Biochemist: The target is a Streptomyces Immunity protein 35 domain-containing protein: MISQNDAFDAARTFLAGTEAGRTYTIVLQPELSTEHPIAWLVRFDSQEHLDTGDFTKAPFTRLVVVPKNGSAAHFPPSHLPVAEYLDRVARGEWPPNKA

The starting nanobody, numbered sequentially, is: QVQLVESGGGVVQPGRSLRLSCAASGFTISDADMGWYRQAPGKQRELVASIEAITGKKNYADSVKGRFTISRDNSKNTMYLQMNSLKPEDTAVYYCATLLDSGYYYVYYWGQGTQVTVSS

Predicted complex (target, then binder):
């Protein structure tokens, strides 16, 4: 199982490969980051938003999910509360039966 | 439903003042970051002023510092922009906006805008 510090490193690496990381100067927010039983929830913002108060410089997503089992860091699905997403994953109910 | 309605725009001479109002519904303005943006013809929308929900910290674009004041009246759920010493460069459509935090992404809401024209 990975530590919280490992989770911050994984989130930073993941974000560097995303549009957010290419567009903005990413700032992780440890004081706003939380823990779920199966994942670390790593909050982040852009330095550009934090410095200016300009909403148009805030990244759309603000949270990275880092699974404790070492699976890949990822953005949560945008259509669910993140707690419900993680609860479904923990119950073995993700992905849903999908056509 | 979240709604933002601007008012108070108009045509004024340089050096005069206007006060814009942004009436908010569907949320409590003291709980949300609020801002004024403007867009002149052919230009990108730019931040004019913002106020952070929790801290009350105010941010201003350099071009308006000392002339414009953002404020809010929580009892009326309304944000204001006092615009003094208006210049022709201030001519734009002014929008109020809010940034709501959903816990894992930001959601933006924008008003329809109010025209401010500063000309002789």
């Amino acid at each position: 199982m990975i530590s919280q510090n490992d989770a911050f490193d994984a989130a930073r690496t993941f974000l560097a490969g995303t549009e957010a990381g290419r567009t903005y100067t990413i700032v992780l927010q440890p004081e706003l980051s939380t823990e779920h039983p199966i994942a670390w929830l790593v909050r982040f913002d852009s330095q550009e938003h934090l410095d200016t108060g300009d909403f148009t410089k805030a990244p759309f997503t603000r949270l990275v999910v880092v699974p404790k089992n070492g699976s890949a860091a990822h953005f949560p699905p945008s259509h669910l509360p993140v707690a419900e997403y993680l609860d479904r994953v923990a119950r073995g109910e993700w992905p849903p039966n999908k056509a | 439903q979240v709604q933002l309605v601007e008012s108070g725009g108009g045509v004024v001479q340089p050096g005069r003042s206007l006060r814009l109002s942004c009436a908010a519904s569907g949320f409590t303005i003291s709980d949300a970051d609020m801002g004024w943006y403007r867009q002149a013809p052919g230009k990108q929308r730019e931040l004019v002023a913002s106020i952070e929900a929790i801290t009350g910290k105010k941010n201003y674009a350099d071009s308006v510092k000392g002339r414009f004041t953002i404020s809010r009246d929580n009892s009326k759920n309304t944000m204001y922009l006092q615009m003094n010493s208006l210049k022709p460069e201030d001519t734009a459509v002014y929008y109020c906006a809010t940034l709501l935090d959903s816990g894992y992404y930001y959601v933006y809401y924008w008003g329809q805008g109010t025209q401010v024209t500063v000309s002789s």

Structural biologist: All the structures and outcomes we discuss are computed, not measured.

Biochemist: What do the nanobody mutations Leu99Gly and Tyr104Thr do?

Structural biologist: In CDR3, Leu99 rests on target Phe55, while Tyr104 bonds to the backbone of target Arg62 and Leu80 and covers the patch around Leu63. The mutant ranks far worse, with no reliable pose. Glycine may leave Phe55 uncovered.

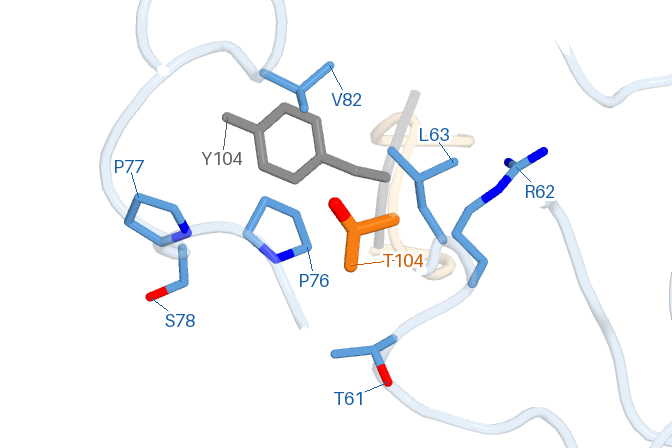
Tyr104Thr overlaid on the baseline pose, old side chain gray and new orange, with target residues including Arg62 and Leu63 in blue. Each close-up shows one of several predicted models, with close polar atoms joined by dashes; the text follows the consensus of the predictions, so the two can differ.

Biochemist: And Glu52Arg with Tyr108Arg?

Structural biologist: Glu52 in CDR2 has no stable contact; Tyr108 in CDR3 touches target Phe55 and bonds to the Phe55 and Ala58 backbone. This ranks better and becomes the baseline. Arg108 keeps those bonds, while Arg52 reaches the backbone of target His49 and Leu50, plausibly adding an anchor.

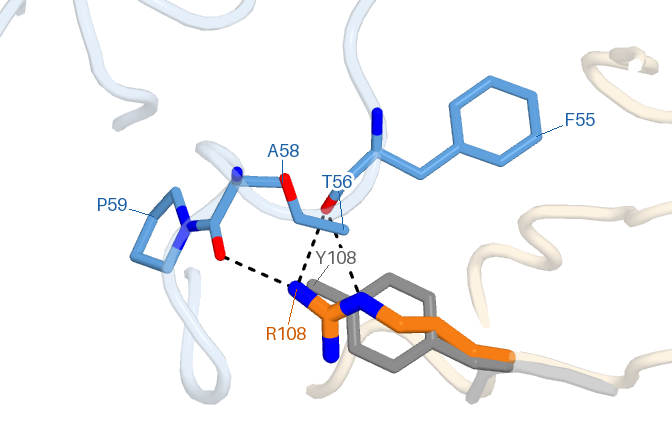
Tyr108Arg beside target Phe55 and Ala58.

Biochemist: What about Gly35Trp and Asn59Asp?

Structural biologist: Gly35 in CDR1 grazes target Phe55, and Asn59 in CDR2 meets target Thr52. The pair ranks far worse, without a convincing pose. Tryptophan probably crowds the space around Phe55.

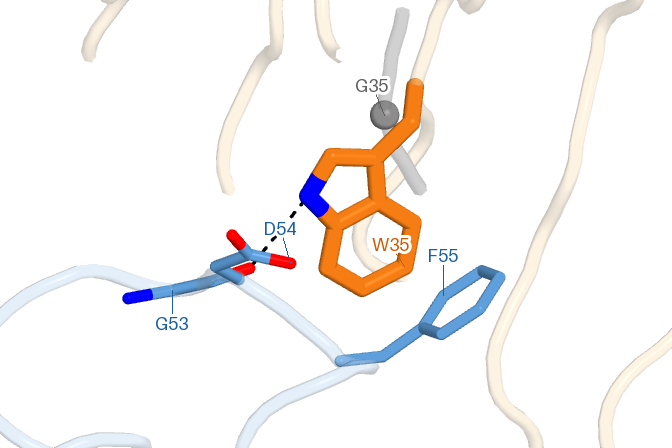
Gly35Trp near target Gly53, Asp54 and Phe55.

Biochemist: Ser50Asp with Leu99Phe?

Structural biologist: Both original residues contact target Phe55, and Ser50 in CDR2 hydrogen-bonds to the target's Gly53 backbone. The ranking is far worse and the placement uncertain. Aspartate cannot donate serine's hydrogen bond, and phenylalanine may be too bulky.

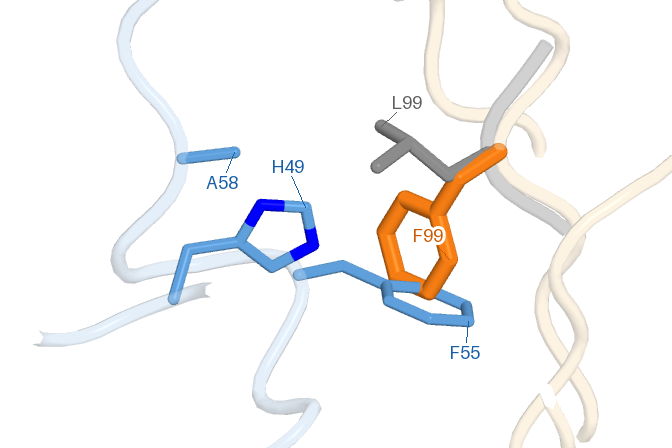
Leu99Phe overlaid on the baseline pose, near target His49, Phe55 and Ala58.

Biochemist: How do Ala97Phe and Gly103Leu fare?

Structural biologist: Within CDR3, Ala97 touches target Phe55 and the Gly103 backbone bonds to target Arg43. The mutant ranks worse. Phe97 still meets Phe55, but binder Tyr37 shifts its packing to target Thr56. Leu103 loses the Arg43 bond, which may need glycine's flexibility.

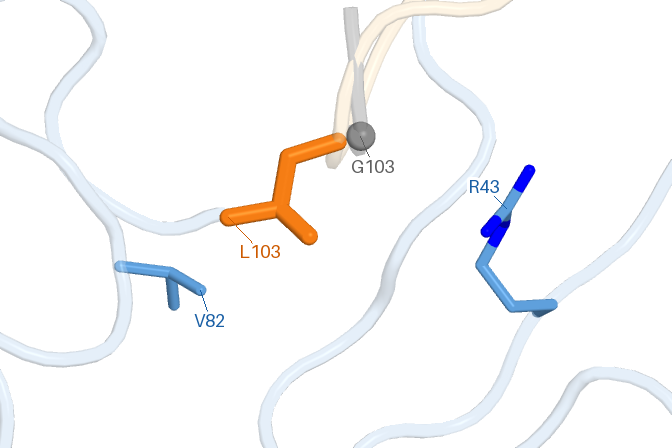
Gly103Leu beside target Arg43 and Val82.

Biochemist: And Leu99Gly with Tyr104Thr on the current baseline?

Structural biologist: Leu99 still contacts target Phe55, and Tyr104 meets target Arg62, Leu63, Pro81 and Val82. Again the pair ranks far worse and finds no dependable pose, so the new arginines apparently cannot compensate.

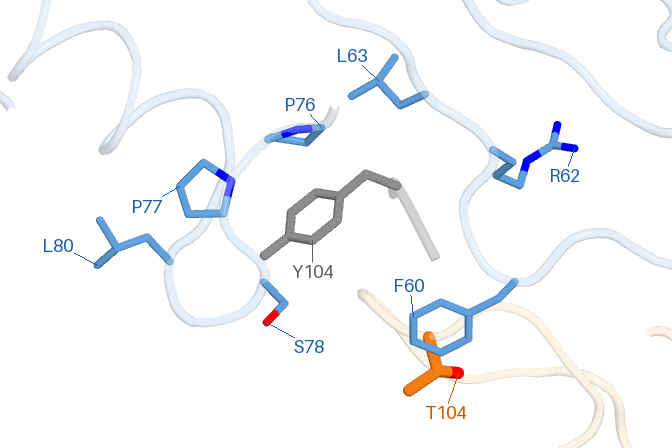
Tyr104Thr overlaid on the baseline pose, near target Arg62, Leu63 and Pro76.

Biochemist: Gly35Thr and Asp101Val?

Structural biologist: Gly35 lies at the edge of target Phe55; Asp101 in CDR3 forms salt bridges with target Arg43 and Arg62. This ranks far worse, with no clear docking. Valine cannot balance those positive charges, a likely cost.

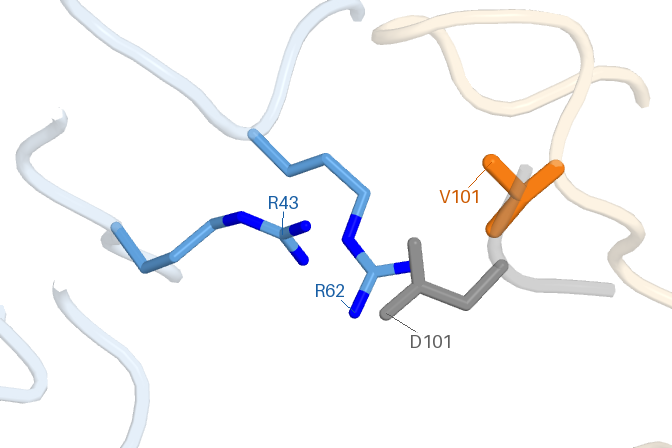
Asp101Val facing target Arg43 and Arg62.

Biochemist: What happens with Tyr104Ser and Tyr105His?

Structural biologist: Tyr104 pairs backbones with target Arg62 and covers Leu63, Pro81 and Val82; Tyr105 leans on target Phe60. The mutant ranks better, giving a new baseline. Ser104 retains the backbone bond and Leu63 contact, so the ring seems dispensable. His105 keeps Phe60 and adds contact with target Ser78 and a hydrogen bond to Thr61, possibly explaining the gain.

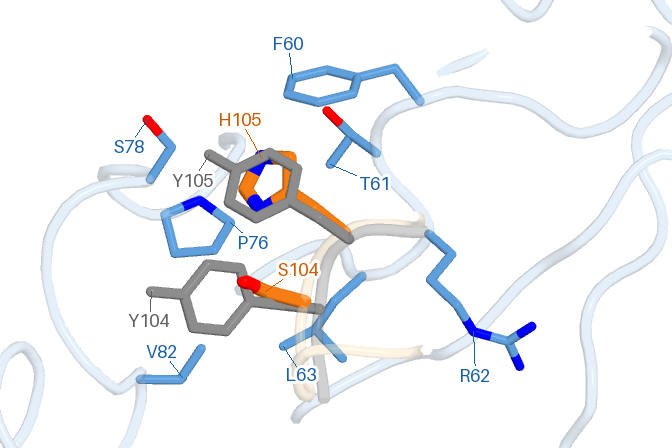
Tyr104Ser and Tyr105His along target Phe60, Thr61, Arg62 and Leu63.

Biochemist: Thr98Val with Asp101Trp?

Structural biologist: Thr98 only brushes target Phe55, while Asp101 pairs with target Arg43 and Arg62. The result ranks far worse. Val98 stays peripheral, and Trp101 lies against both arginines without salt bridges, suggesting that packing cannot replace charge.

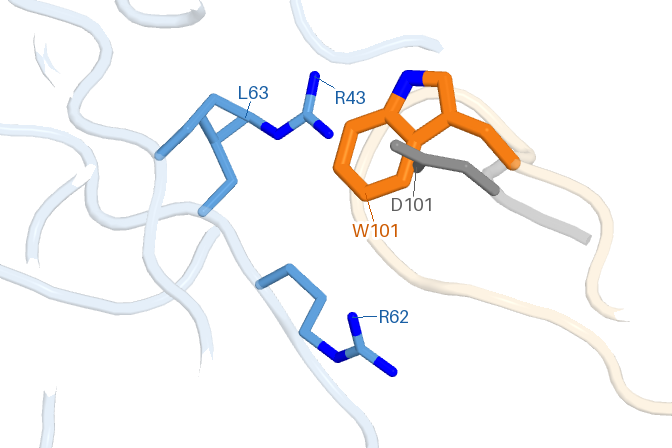
Asp101Trp beside target Arg43, Arg62 and Leu63.

Biochemist: And Leu99Asn with Ser104Tyr?

Structural biologist: Leu99 sits against target Phe55, Ser104 against target Arg62 and Leu63. Together the mutations rank far worse. Tyr104 bonds to the target's Leu80 backbone, but binder Ser50 and His105 lose hydrogen bonds. Asn99 still touches Phe55, though its polar amide probably suits that ring poorly.

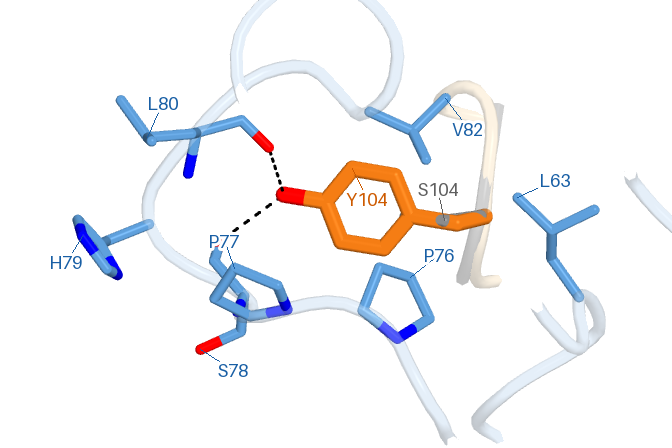
Ser104Tyr near target Leu63, Pro76 and Leu80.

Biochemist: Lys57Asn and Ala97Ser?

Structural biologist: Lys57 in CDR2 skims target Leu50 and Asp51, and Ala97 contacts target Phe55. The ranking is essentially unchanged, so the baseline stays. Asn57 makes no lasting contact and Ser97 still meets Phe55, so apparently little is lost.

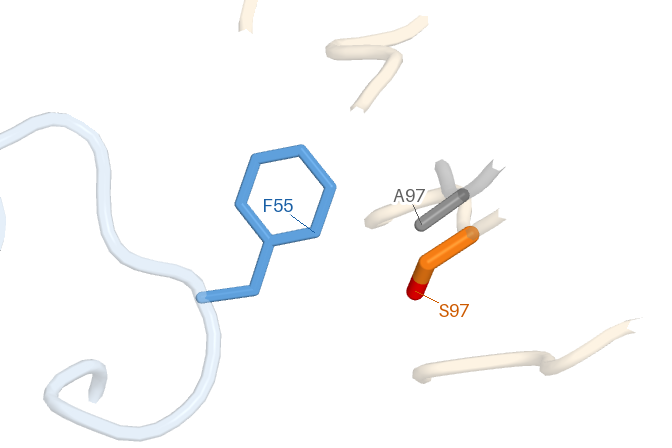
Ala97Ser beside target Phe55.

Biochemist: What about Ser50Tyr with Gly103Ala?

Structural biologist: Ser50 bonds to target Gly53 and touches Phe55; Gly103 bonds to target Arg43. This mutant ranks far worse and cannot be placed reliably. Both sites may need small residues.

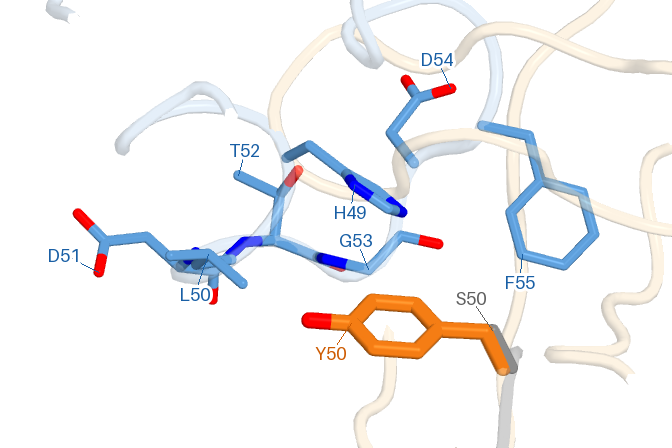
Ser50Tyr overlaid on the baseline pose, near target Gly53 and Phe55.

Biochemist: Ala97Tyr and Leu99Met?

Structural biologist: Ala97 and Leu99 both adjoin target Phe55. Their replacement ranks worse. The new residues keep that contact and Met99 reaches target Ala58, but bonds to target Arg43 and Thr61 disappear. Perhaps the added bulk displaces CDR3.

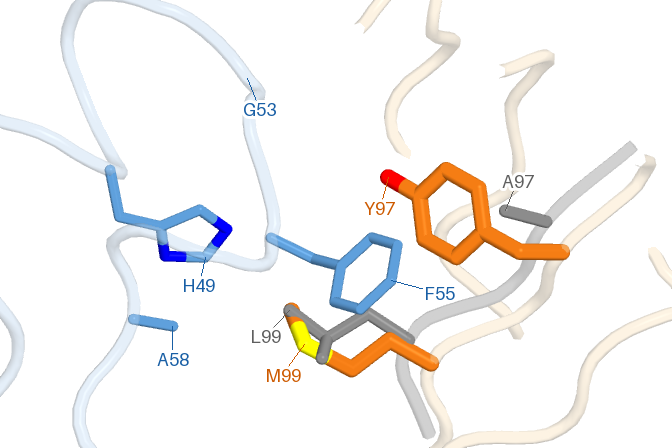
Leu99Met and Ala97Tyr around target Phe55 and Ala58.

Biochemist: How about Leu99Thr with His105Asp?

Structural biologist: Leu99 meets target Phe55; His105 engages target Phe60, Thr61 and Ser78. The pair ranks far worse. Thr99 retains Phe55, but Asp105 hardly reaches its neighbours, and binder Tyr106 loses its bond to target Asp45. The shorter side chains probably loosen the loop's fit.

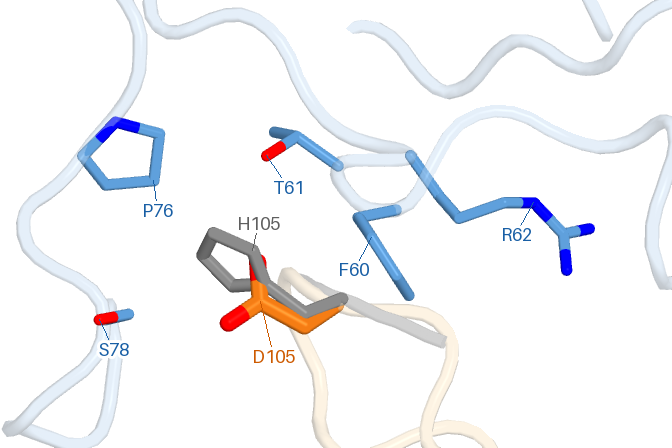
His105Asp near target Phe60, Thr61 and Ser78.

Biochemist: Leu99Ile and Tyr106Val?

Structural biologist: Leu99 touches target Phe55. Tyr106 hydrogen-bonds to target Asp45 and Arg62 and nestles among His49, Ala58 and Pro59. This ranks worse. Ile99 keeps Phe55, though binder Ser50 loses its contacts. Val106 preserves a backbone bond to target Phe60, but likely misses tyrosine's reach and hydroxyl.

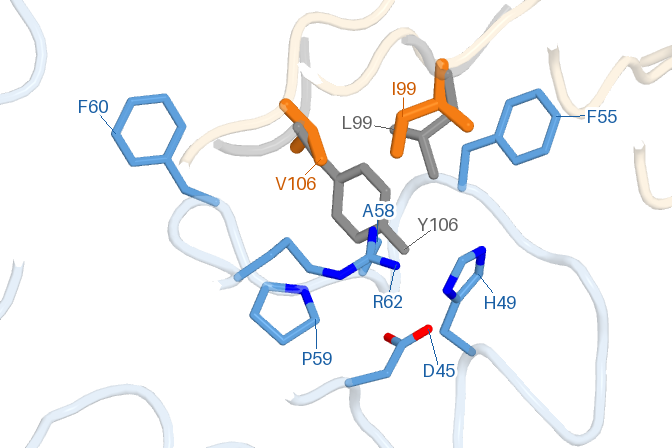
Tyr106Val and Leu99Ile with target Asp45, Phe55, Phe60 and Arg62.

Biochemist: And Met34Tyr with Gly35Tyr?

Structural biologist: Both original CDR1 residues scarcely contact target Phe55. The mutant ranks far worse. Tyr34 has no stable partner. Tyr35 bonds to target His49 and presses on Gly53 and Phe55, but binder Asp33 and Ser50 lose Phe55, suggesting that the ring disrupts existing packing.

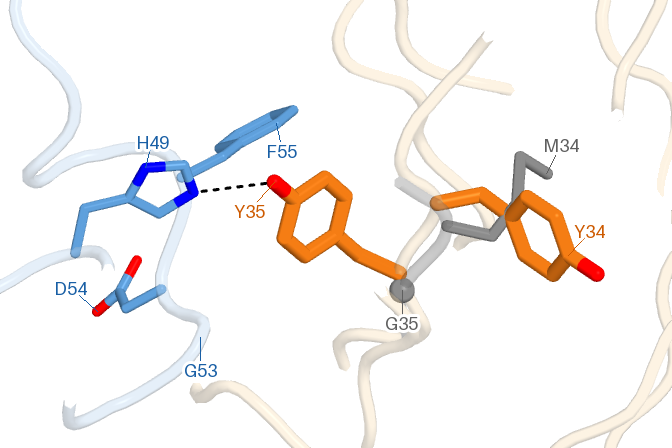
Gly35Tyr and Met34Tyr near target His49, Gly53 and Phe55.

Biochemist: Thr98Leu with Arg108Gln?

Structural biologist: Thr98 grazes target Phe55, and Arg108 now rests against it. The ranking is far worse, with no trustworthy pose. These contacts alone don't explain so large a drop.

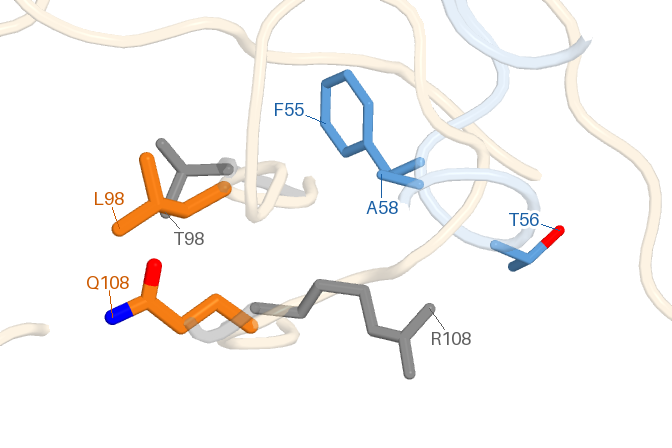
Arg108Gln and Thr98Leu overlaid on the baseline pose, near target Phe55, Thr56 and Ala58.

Biochemist: What do Gly103Arg and Ser104Thr do?

Structural biologist: Gly103 bonds to target Arg43; Ser104 meets target Arg62 and Leu63. This pair ranks far worse. Thr104 keeps the Arg62 bond and touches target Pro76, but the Arg43 bond goes, and binder His105 loses target Thr61 and Ser78. Replacing glycine may reshape the loop.

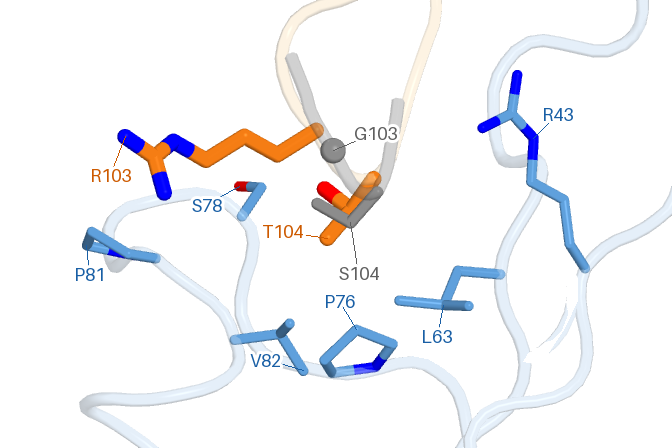
Ser104Thr and Gly103Arg near target Arg43, Pro76 and Pro81.

Biochemist: Ala97Leu with Val107Leu?

Structural biologist: Ala97 contacts target Phe55, while Val107 in CDR3 has no consistent partner. The mutant ranks better and becomes the baseline. Leu97 sits against Phe55 and Leu107 brushes target Phe60. Binder Tyr37 and Arg108 give up packing against Phe55, while contacts form with target His49, Thr56 and Pro76. Leucine may fill the space at 97 more comfortably than an aromatic ring, though either mutation could be responsible.

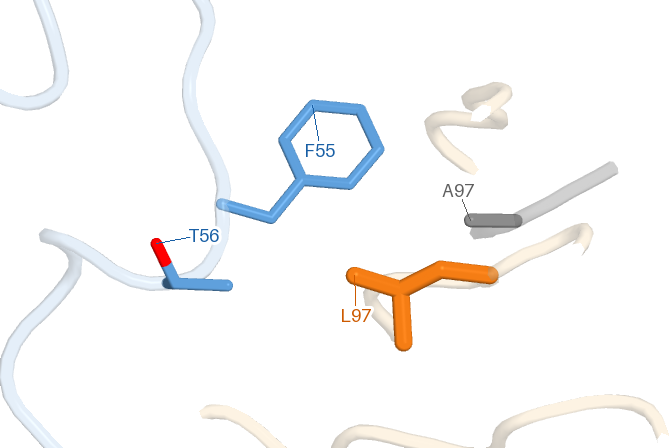
Ala97Leu beside target Phe55 and Thr56.

Biochemist: Which design is best overall?

Structural biologist: That one, which ranks far better than the start and has a confidently predicted interface. It carries Glu52Arg, Ala97Leu, Tyr104Ser, Tyr105His, Val107Leu and Tyr108Arg: QVQLVESGGGVVQPGRSLRLSCAASGFTISDADMGWYRQAPGKQRELVASIRAITGKKNYADSVKGRFTISRDNSKNTMYLQMNSLKPEDTAVYYCLTLLDSGSHYLRYWGQGTQVTVSS

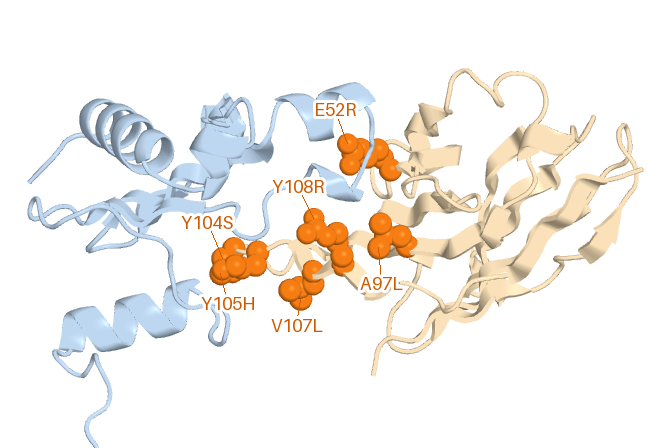
The final complex, target pale blue and binder pale orange, with side chains that differ from the start as orange spheres.

Biochemist: So what does this target want from a binder?

Structural biologist: The predictions favor surrounding target Phe55 with leucines at binder positions 97 and 99, while Gly35 and Ser50 stay small. Binder Arg52 and Arg108 donate hydrogen bonds to the nearby target backbone, and framework Tyr37, Leu47 and Trp110 support target Asp54 and Thr56.

Along CDR3, they favor a negative charge at 101 facing target Arg43 and Arg62, glycine at 103, and backbone pairing from 104 and 106. Serine suffices at 104 alongside His105, which bonds to target Thr61, and Tyr106 supplies a ring and a hydroxyl reaching target Asp45.

They disfavor bulk at binder positions 35, 50 and 103, aromatic rings at 97, tiny or polar residues at 99, and loss of the charge at 101. Because the mutations come in pairs, each single-position preference remains an inference.